Mutating a nanobody against a Meloidogyne CUB domain-containing protein

A tryptophan, with its broad, flat indole ring, was the most distinctive residue on the surface explored here. It belonged to the target, a CUB domain-containing protein from the root-knot nematode Meloidogyne, whose sequence below may represent just one domain.

Target sequence: MEGEGKNPLYAECPGEPNILLTPDTPEMEEIRWFNASKFTCYWRIQAPADHYIGVNLTKMEGFKCEQSCYSFVEIKYGNMANSGPRFCCDLPTETLYTEVVGHEVIIITHGYKPGNYSVNLSYSITK

Starting nanobody sequence: DVQLQASGGGSVQAGGSLRLSCVASQNIPDNYQVGWYRQVPGSQRERVALIGGGVTLYAGSVEGRFTISRDNAKNSIYLQMNNLKPEDSAVYYCRAIYRGQYWGQGTQVTVSS

Predicted complex (target, then binder):
Amino acid sequence: MEGEGKNPLYAECPGEPNILLTPDTPEMEEIRWFNASKFTCYWRIQAPADHYIGVNLTKMEGFKCEQSCYSFVEIKYGNMANSGPRFCCDLPTETLYTEVVGHEVIIITHGYKPGNYSVNLSYSITK
Amino acid sequence: DVQLQASGGGSVQAGGSLRLSCVASQNIPDNYQVGWYRQVPGSQRERVALIGGGVTLYAGSVEGRFTISRDNAKNSIYLQMNNLKPEDSAVYYCRAIYRGQYWGQGTQVTVSS
């Protein structure tokens, strides 16, 4: 029996793992829910080579402020070799934009404890 | 690409009911978000109801009156609208996020006083 390989949330991480925004659909909003004892889910936001991507994390539930962000939302919008900022207490105060056109964003959600987690996100592209 | 076909709109008196249907061209697994939005001319589309991953969400203005459901055997998403009000008049669109964002063409709902 494969324990971690059969985690229901990992096999059923909600939503589309690869989101492509285009000038015809330049904006999108979504809500993702995570209901498991422990999870790590990630997905990519992509845009045309001549566009920046903006990400706005407008709501978080379940990600608690402890002495450290053990459960968190991480938004990687810069150098992919490094971690992006992590959010667990406070929402970002403004939209996070890629620094260079053609770069993608990776969003990571990690839940350390059992609970009902959700995130509300909006994405946009701009020249 | 997913094609979505919305239907079930029509004209109804206030207090009446309608059931909207949206048929997808392919199966969308239950853990992917699907839902209903509506738009009044001159306004942006607003979220009405979402379903995915065993969770549902409703706009406050419709909670208790509308029920979203899905039947994967028929590749269908439904919106049962009860106790309709004139404020519910709009074009209703289904949306899926599955290998992209896809919208149905919309179905008109008109609620008269």

All structures and effects on binding were computed rather than measured, with each verdict resting on how a predicted interface was assessed. Every mutation was in the nanobody, whose binding loops are CDR1, CDR2 and CDR3, and numbering runs sequentially along each chain, not by an antibody scheme. The starting nanobody, the current lead at the outset, could not be placed reliably on the target.

The first design combined L50P in CDR2 with R99Y in CDR3, where neither old residue had assignable contacts. Set against the current lead, its predicted binding was worse. Its placement was also uncertain, so contacts offered no explanation, though proline may have distorted the start of CDR2.

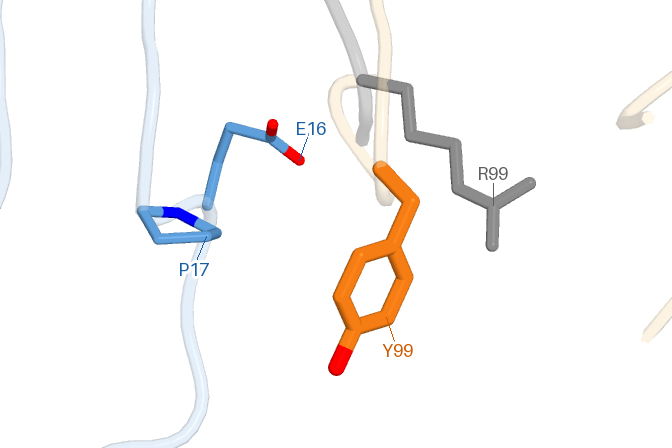
R99Y is shown near target Glu16 and Pro17, with the old side chain gray, the new one orange and target residues blue. Throughout, dashed lines are the polar contacts of just the one model drawn; a bond that most other predictions lack is treated as absent in the text.

The next design paired G53K in CDR2 with Y98S in CDR3, again at positions without known partners. Its complex was predicted to be looser than the current lead's. No dependable pose emerged, and neither mutation could be singled out.

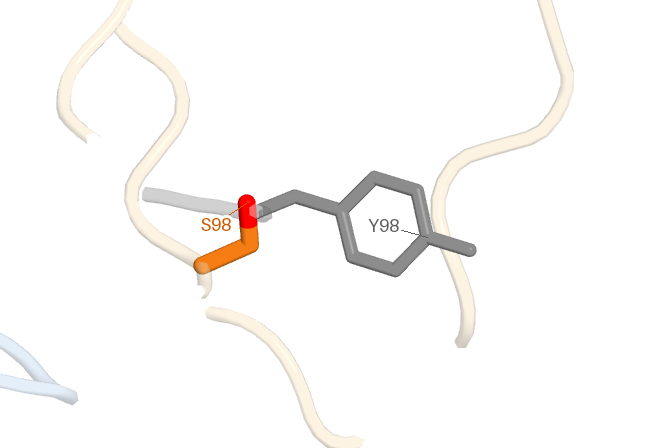
Y98S is shown with the old binder laid onto the new pose and no target residue near enough to draw.

Y98G alone then removed the same tyrosine's side chain. This variant was expected to be a weaker binder than the current lead. It too lacked a settled position, but glycine may have made CDR3 too flexible.

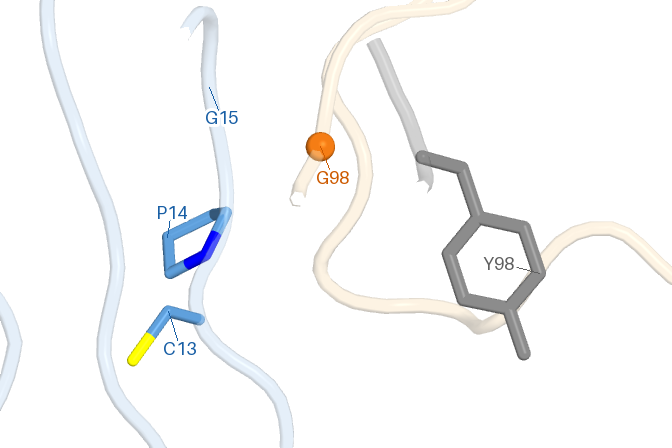
Y98G is shown near target Cys13, Pro14 and Gly15, with the old binder laid onto the new pose.

V55Y and R99F put aromatic rings into CDR2 and CDR3, replacing residues with no established contacts. Binding was computed to be worse than the current lead's. The docking stayed ambiguous and revealed no cause.

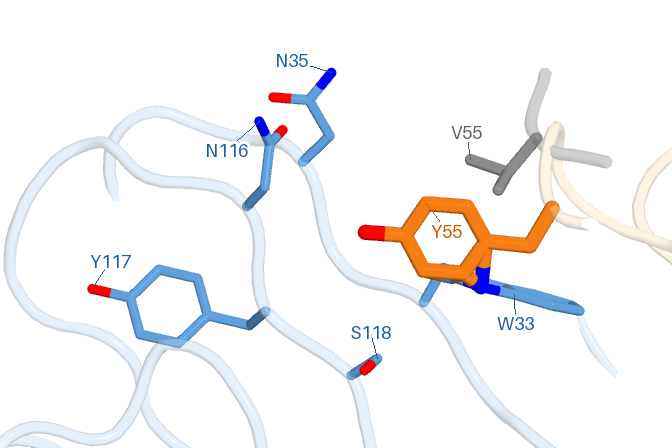
V55Y is shown with target Trp33, Asn35 and Tyr117.

N31S in CDR1 and V55G in CDR2 shrank two residues whose partners were likewise unknown. The complex was predicted to be far tighter, and this design became the current lead. A credible pose appeared, with binder Ser31 making a backbone-to-backbone hydrogen bond to target Gly15 and binder Gly55 grazing the target's tryptophan, Trp33. Smaller residues may have let both loops approach, though this design could not divide the credit.

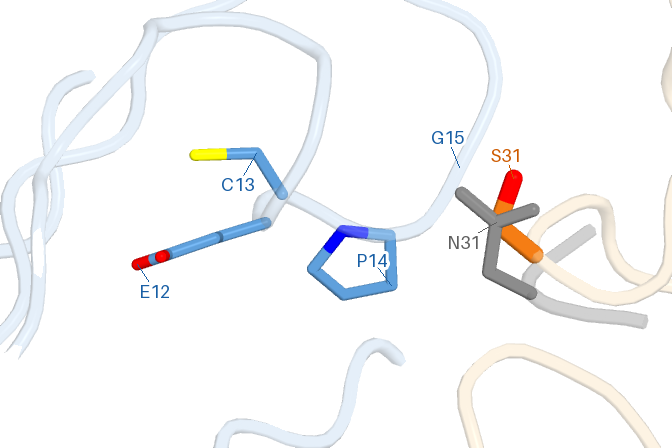
N31S is shown beside target Glu12, Cys13, Pro14 and Gly15.

Y32Q and I97V were made on that background. In CDR1, Tyr32 had rested against target Gly15, Glu16 and Pro17, while Ile97 in CDR3 had lain against target Met28 and Glu30. The variant was modelled as a weaker binder. Its Gln32 hydrogen-bonded to target Glu16 and its backbone but packed only there, and its Val97 kept only target Met28. The new polar bonds probably did not repay the lost packing.

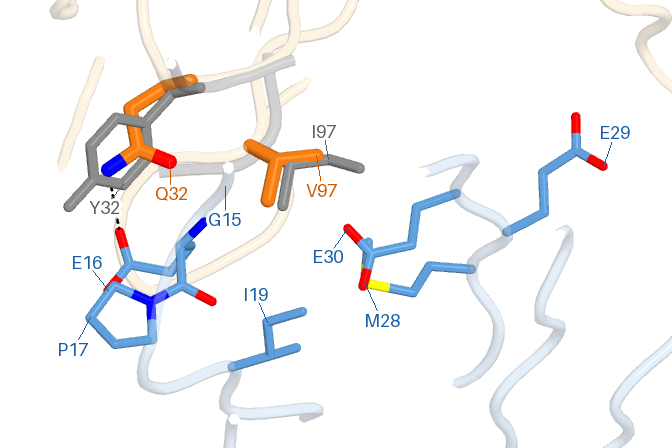
Y32Q and I97V are shown among target Gly15, Glu16, Pro17, Met28 and Glu30.

S31G and G55T altered the serine bonded to target Gly15 and the glycine beside target Trp33. Compared with the current lead, predicted binding was far worse. The nanobody lost its defined placement, perhaps because threonine crowded the tryptophan or glycine loosened CDR1.

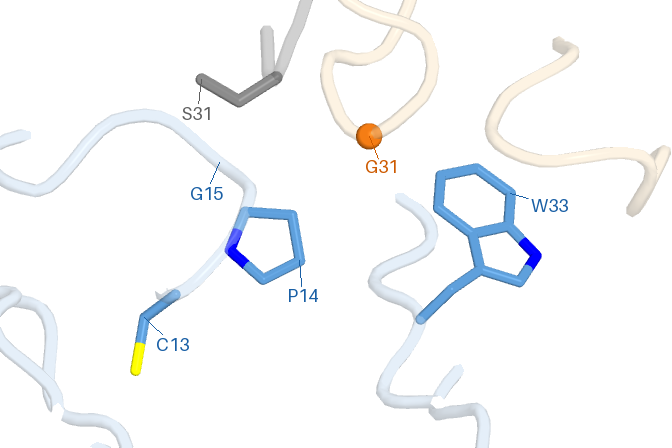
S31G is shown with target Cys13, Pro14, Gly15 and Trp33.

G55I changed only the glycine that brushed target Trp33. The complex was expected to be far looser than the current lead's. No reliable pose remained, so this position alone could undo the modelled interface. A branched side chain may not fit there, or CDR2 may need a backbone shape that glycine adopts most easily.

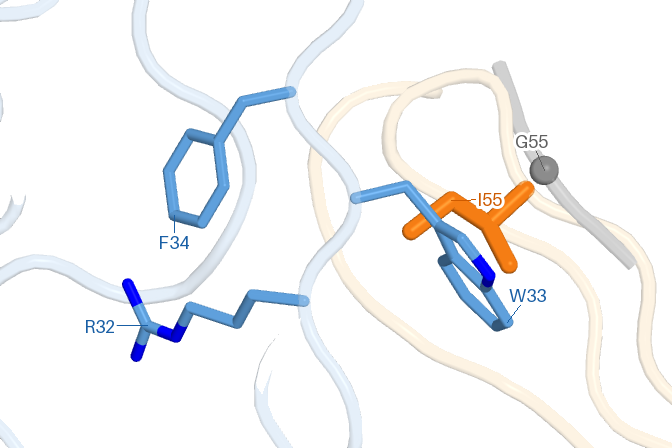
G55I is shown by target Arg32, Trp33 and Phe34, with the variant laid onto the earlier design's pose.

S31N and G55D restored asparagine at the contact with target Gly15 and put an acid beside target Trp33. This was predicted to be a far weaker binder. Its Asp55 lay against the tryptophan, but its Asn31 merely skimmed target Cys13 to Gly15, without the backbone bond. Binder Tyr37 lost its hydrogen bond and packing with target Glu29, and binder Gln101 lost its bond to the backbone of target Glu27. Such distant losses suggested that the larger residues had shifted the whole nanobody.

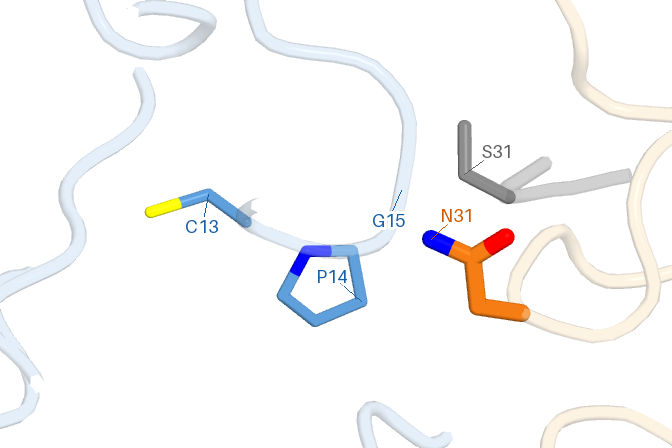
S31N is shown beside target Cys13, Pro14 and Gly15.

G52K replaced a CDR2 glycine that lightly touched target Trp33, and Q101E replaced the CDR3 glutamine that bonded to the target's Glu27 backbone and leaned on its Met28. Computed binding was far worse than the current lead's, and no trustworthy pose survived. Lysine may have been too large, while glutamate cannot donate a hydrogen bond as glutamine does and may have been repelled by this acidic strand.

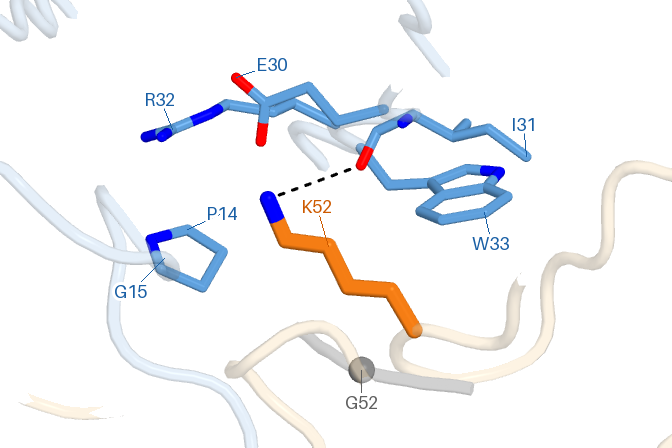
G52K is shown with target Glu30, Ile31, Arg32 and Trp33.

S31I and G52L brought hydrophobic bulk to the positions that met target Gly15 and Trp33. The complex was predicted to be far looser. The nanobody could no longer be placed with confidence, plausibly because one or both positions lacked room.

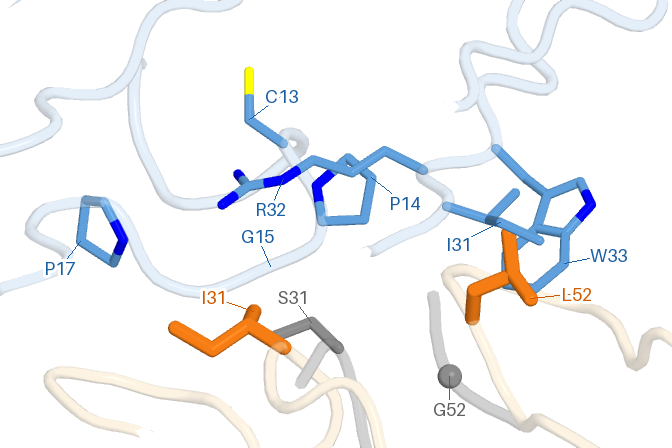
S31I and G52L are shown near target Pro14, Gly15 and Trp33, with the variant laid onto the earlier design's pose.

Y98L exchanged a CDR3 tyrosine that only just reached target Glu16. The variant was modelled as a stronger binder and became the current lead. Its Leu98 made only glancing contact with target Glu16 and Ile19, but binder Ser31 gained packing on target Pro14 and a further bond to the Gly15 backbone, and binder Tyr32 gained a hydrogen bond to target Glu16. Meanwhile, binder Tyr37 stopped packing against target Glu29, and the backbone of binder Arg99 lost a bond to target Glu16. Leucine probably helped indirectly, by letting CDR1 settle.

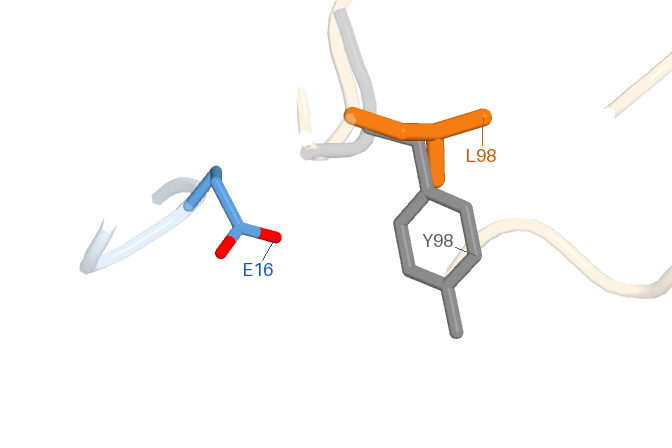
Y98L is shown beside target Glu16.

L57D and G100R came next. In CDR2, Leu57 had pressed against target Ile31 and Trp33, and in CDR3, Gly100 had grazed target Leu20 and Met28. Predicted binding was better, making this the current lead. Binder Asp57 kept the leucine's partners, and binder Arg100 lay against target Leu20. Binder Tyr37 regained its packing on target Glu29, and binder Ile97 added target Ile19. Arginine's long stem may suit the leucine, and its charge the acidic target, but neither mutation was tested alone.

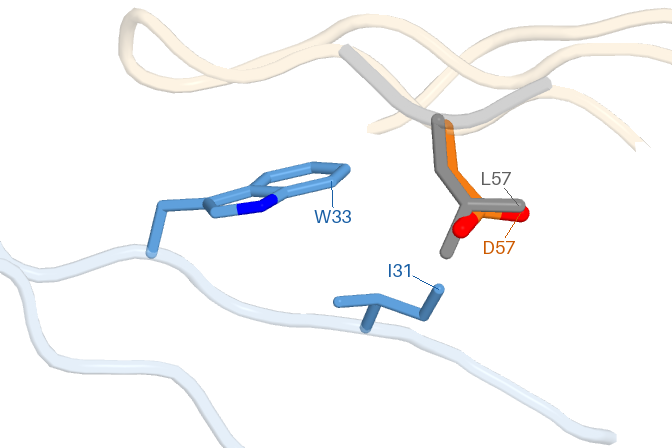
L57D is shown with target Ile31 and Trp33.

I51V and G54L changed CDR2 residues in faint contact with target Trp33 and Asn35, respectively. The complex was expected to be about as tight as that of the current lead, which was kept. Binder Val51 still brushed the tryptophan, and binder Leu54 now packed against the asparagine, suggesting a tolerant edge where extra contact earned little.

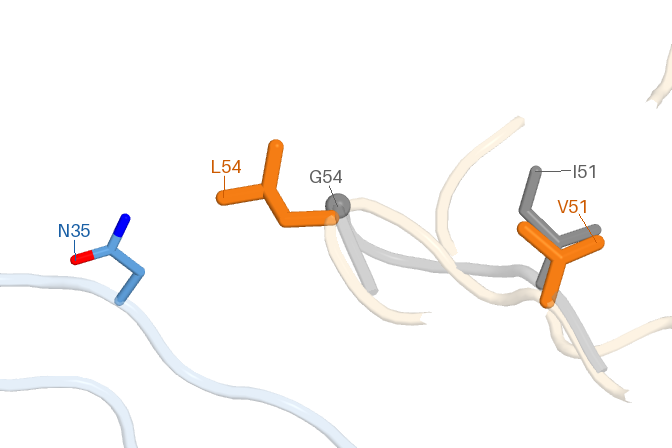
G54L and I51V are shown with target Asn35.

Y32R replaced the tyrosine that covered target Gly15 and Glu16 and hydrogen-bonded to the latter. The variant was predicted to bind about equally well and was not carried forward. Its Arg32 retained the packing, formed a salt bridge with target Glu16 and bonded to the Gly15 backbone. Binder Ser31, however, lost its packing on target Pro14 and its extra bond to Gly15, so gains and losses apparently cancelled.

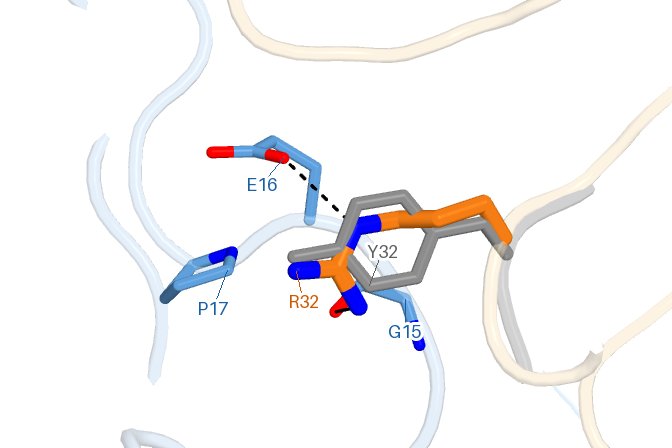
Y32R is shown with target Gly15, Glu16 and Pro17.

S31H enlarged the serine that sat against target Pro14 and bonded to Gly15. Computed binding was roughly equivalent, and the current lead stayed. Histidine kept only the backbone-to-backbone bond, suggesting that this link mattered more than the serine side chain.

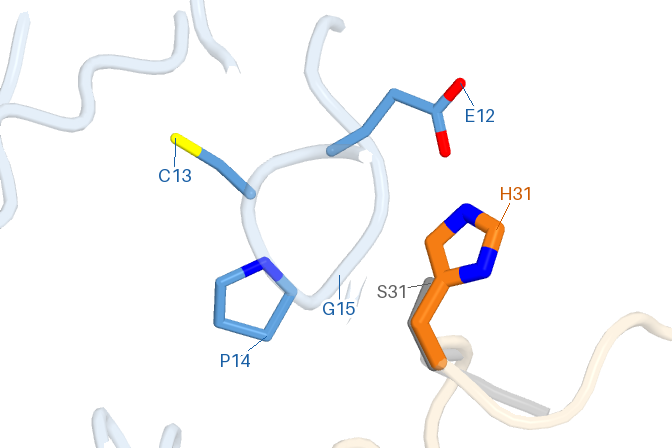
S31H is shown beside target Glu12, Cys13, Pro14 and Gly15.

D57E lengthened the acid lying on target Ile31 and Trp33, while L98G removed a side chain that skimmed target Glu16, Asn18 and Ile19. The complex was predicted to be far looser. Both positions kept their partners, but binder Ser31 lost its hold on target Pro14 and Gly15, bonding to Glu16 instead, and binder Gln101 gained contact with target Thr25. Glycine may have slackened CDR3 and unseated neighbouring CDR1, although the glutamate could also have contributed.

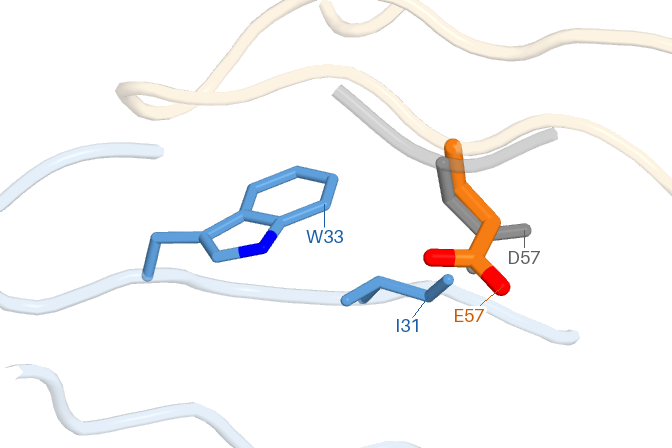
D57E is shown with target Ile31 and Trp33.

The best design overall carried N31S, V55G, L57D, Y98L and G100R. It had a confidently modelled interface and was predicted to bind far better than the starting nanobody.

Final sequence: DVQLQASGGGSVQAGGSLRLSCVASQNIPDSYQVGWYRQVPGSQRERVALIGGGGTDYAGSVEGRFTISRDNAKNSIYLQMNNLKPEDSAVYYCRAILRRQYWGQGTQVTVSS

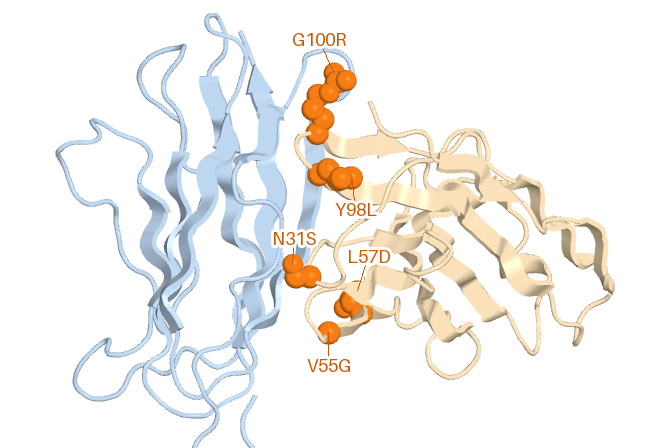
The whole final complex is shown with the target pale blue, the binder pale orange and side chains that differ from the start as orange spheres.

Around target Trp33, the predictions favored leaving room, with glycine at binder position 55 and probably at 52, while binder Leu50 and Asp57 packed against target Ile31. Along the target loop from Pro14 to Glu16, they favored a backbone bond from binder position 31, supplied by serine or histidine, with tyrosine or arginine at 32. At binder position 98, leucine was preferred to tyrosine despite touching little.

In the final model, binder Ile97, Arg99, Arg100 and Gln101 covered the hydrophobic patch of target Ile19, Leu20 and Met28. Binder Gln33, Arg95, Arg99 and Gln101 hydrogen-bonded to the backbone of the target's strands, and framework Tyr37 and Arg47 held target Glu29 by a hydrogen bond and a salt bridge, though several of these residues were never varied. The predictions thus favored hydrophobic packing flanked by hydrogen-bond donors and positive charge. They disfavored bulk at binder position 55 and glycine at 98 and, on the weaker evidence of paired mutations, bulk at 52, reduced packing at 32 and 97, and an acid at 101.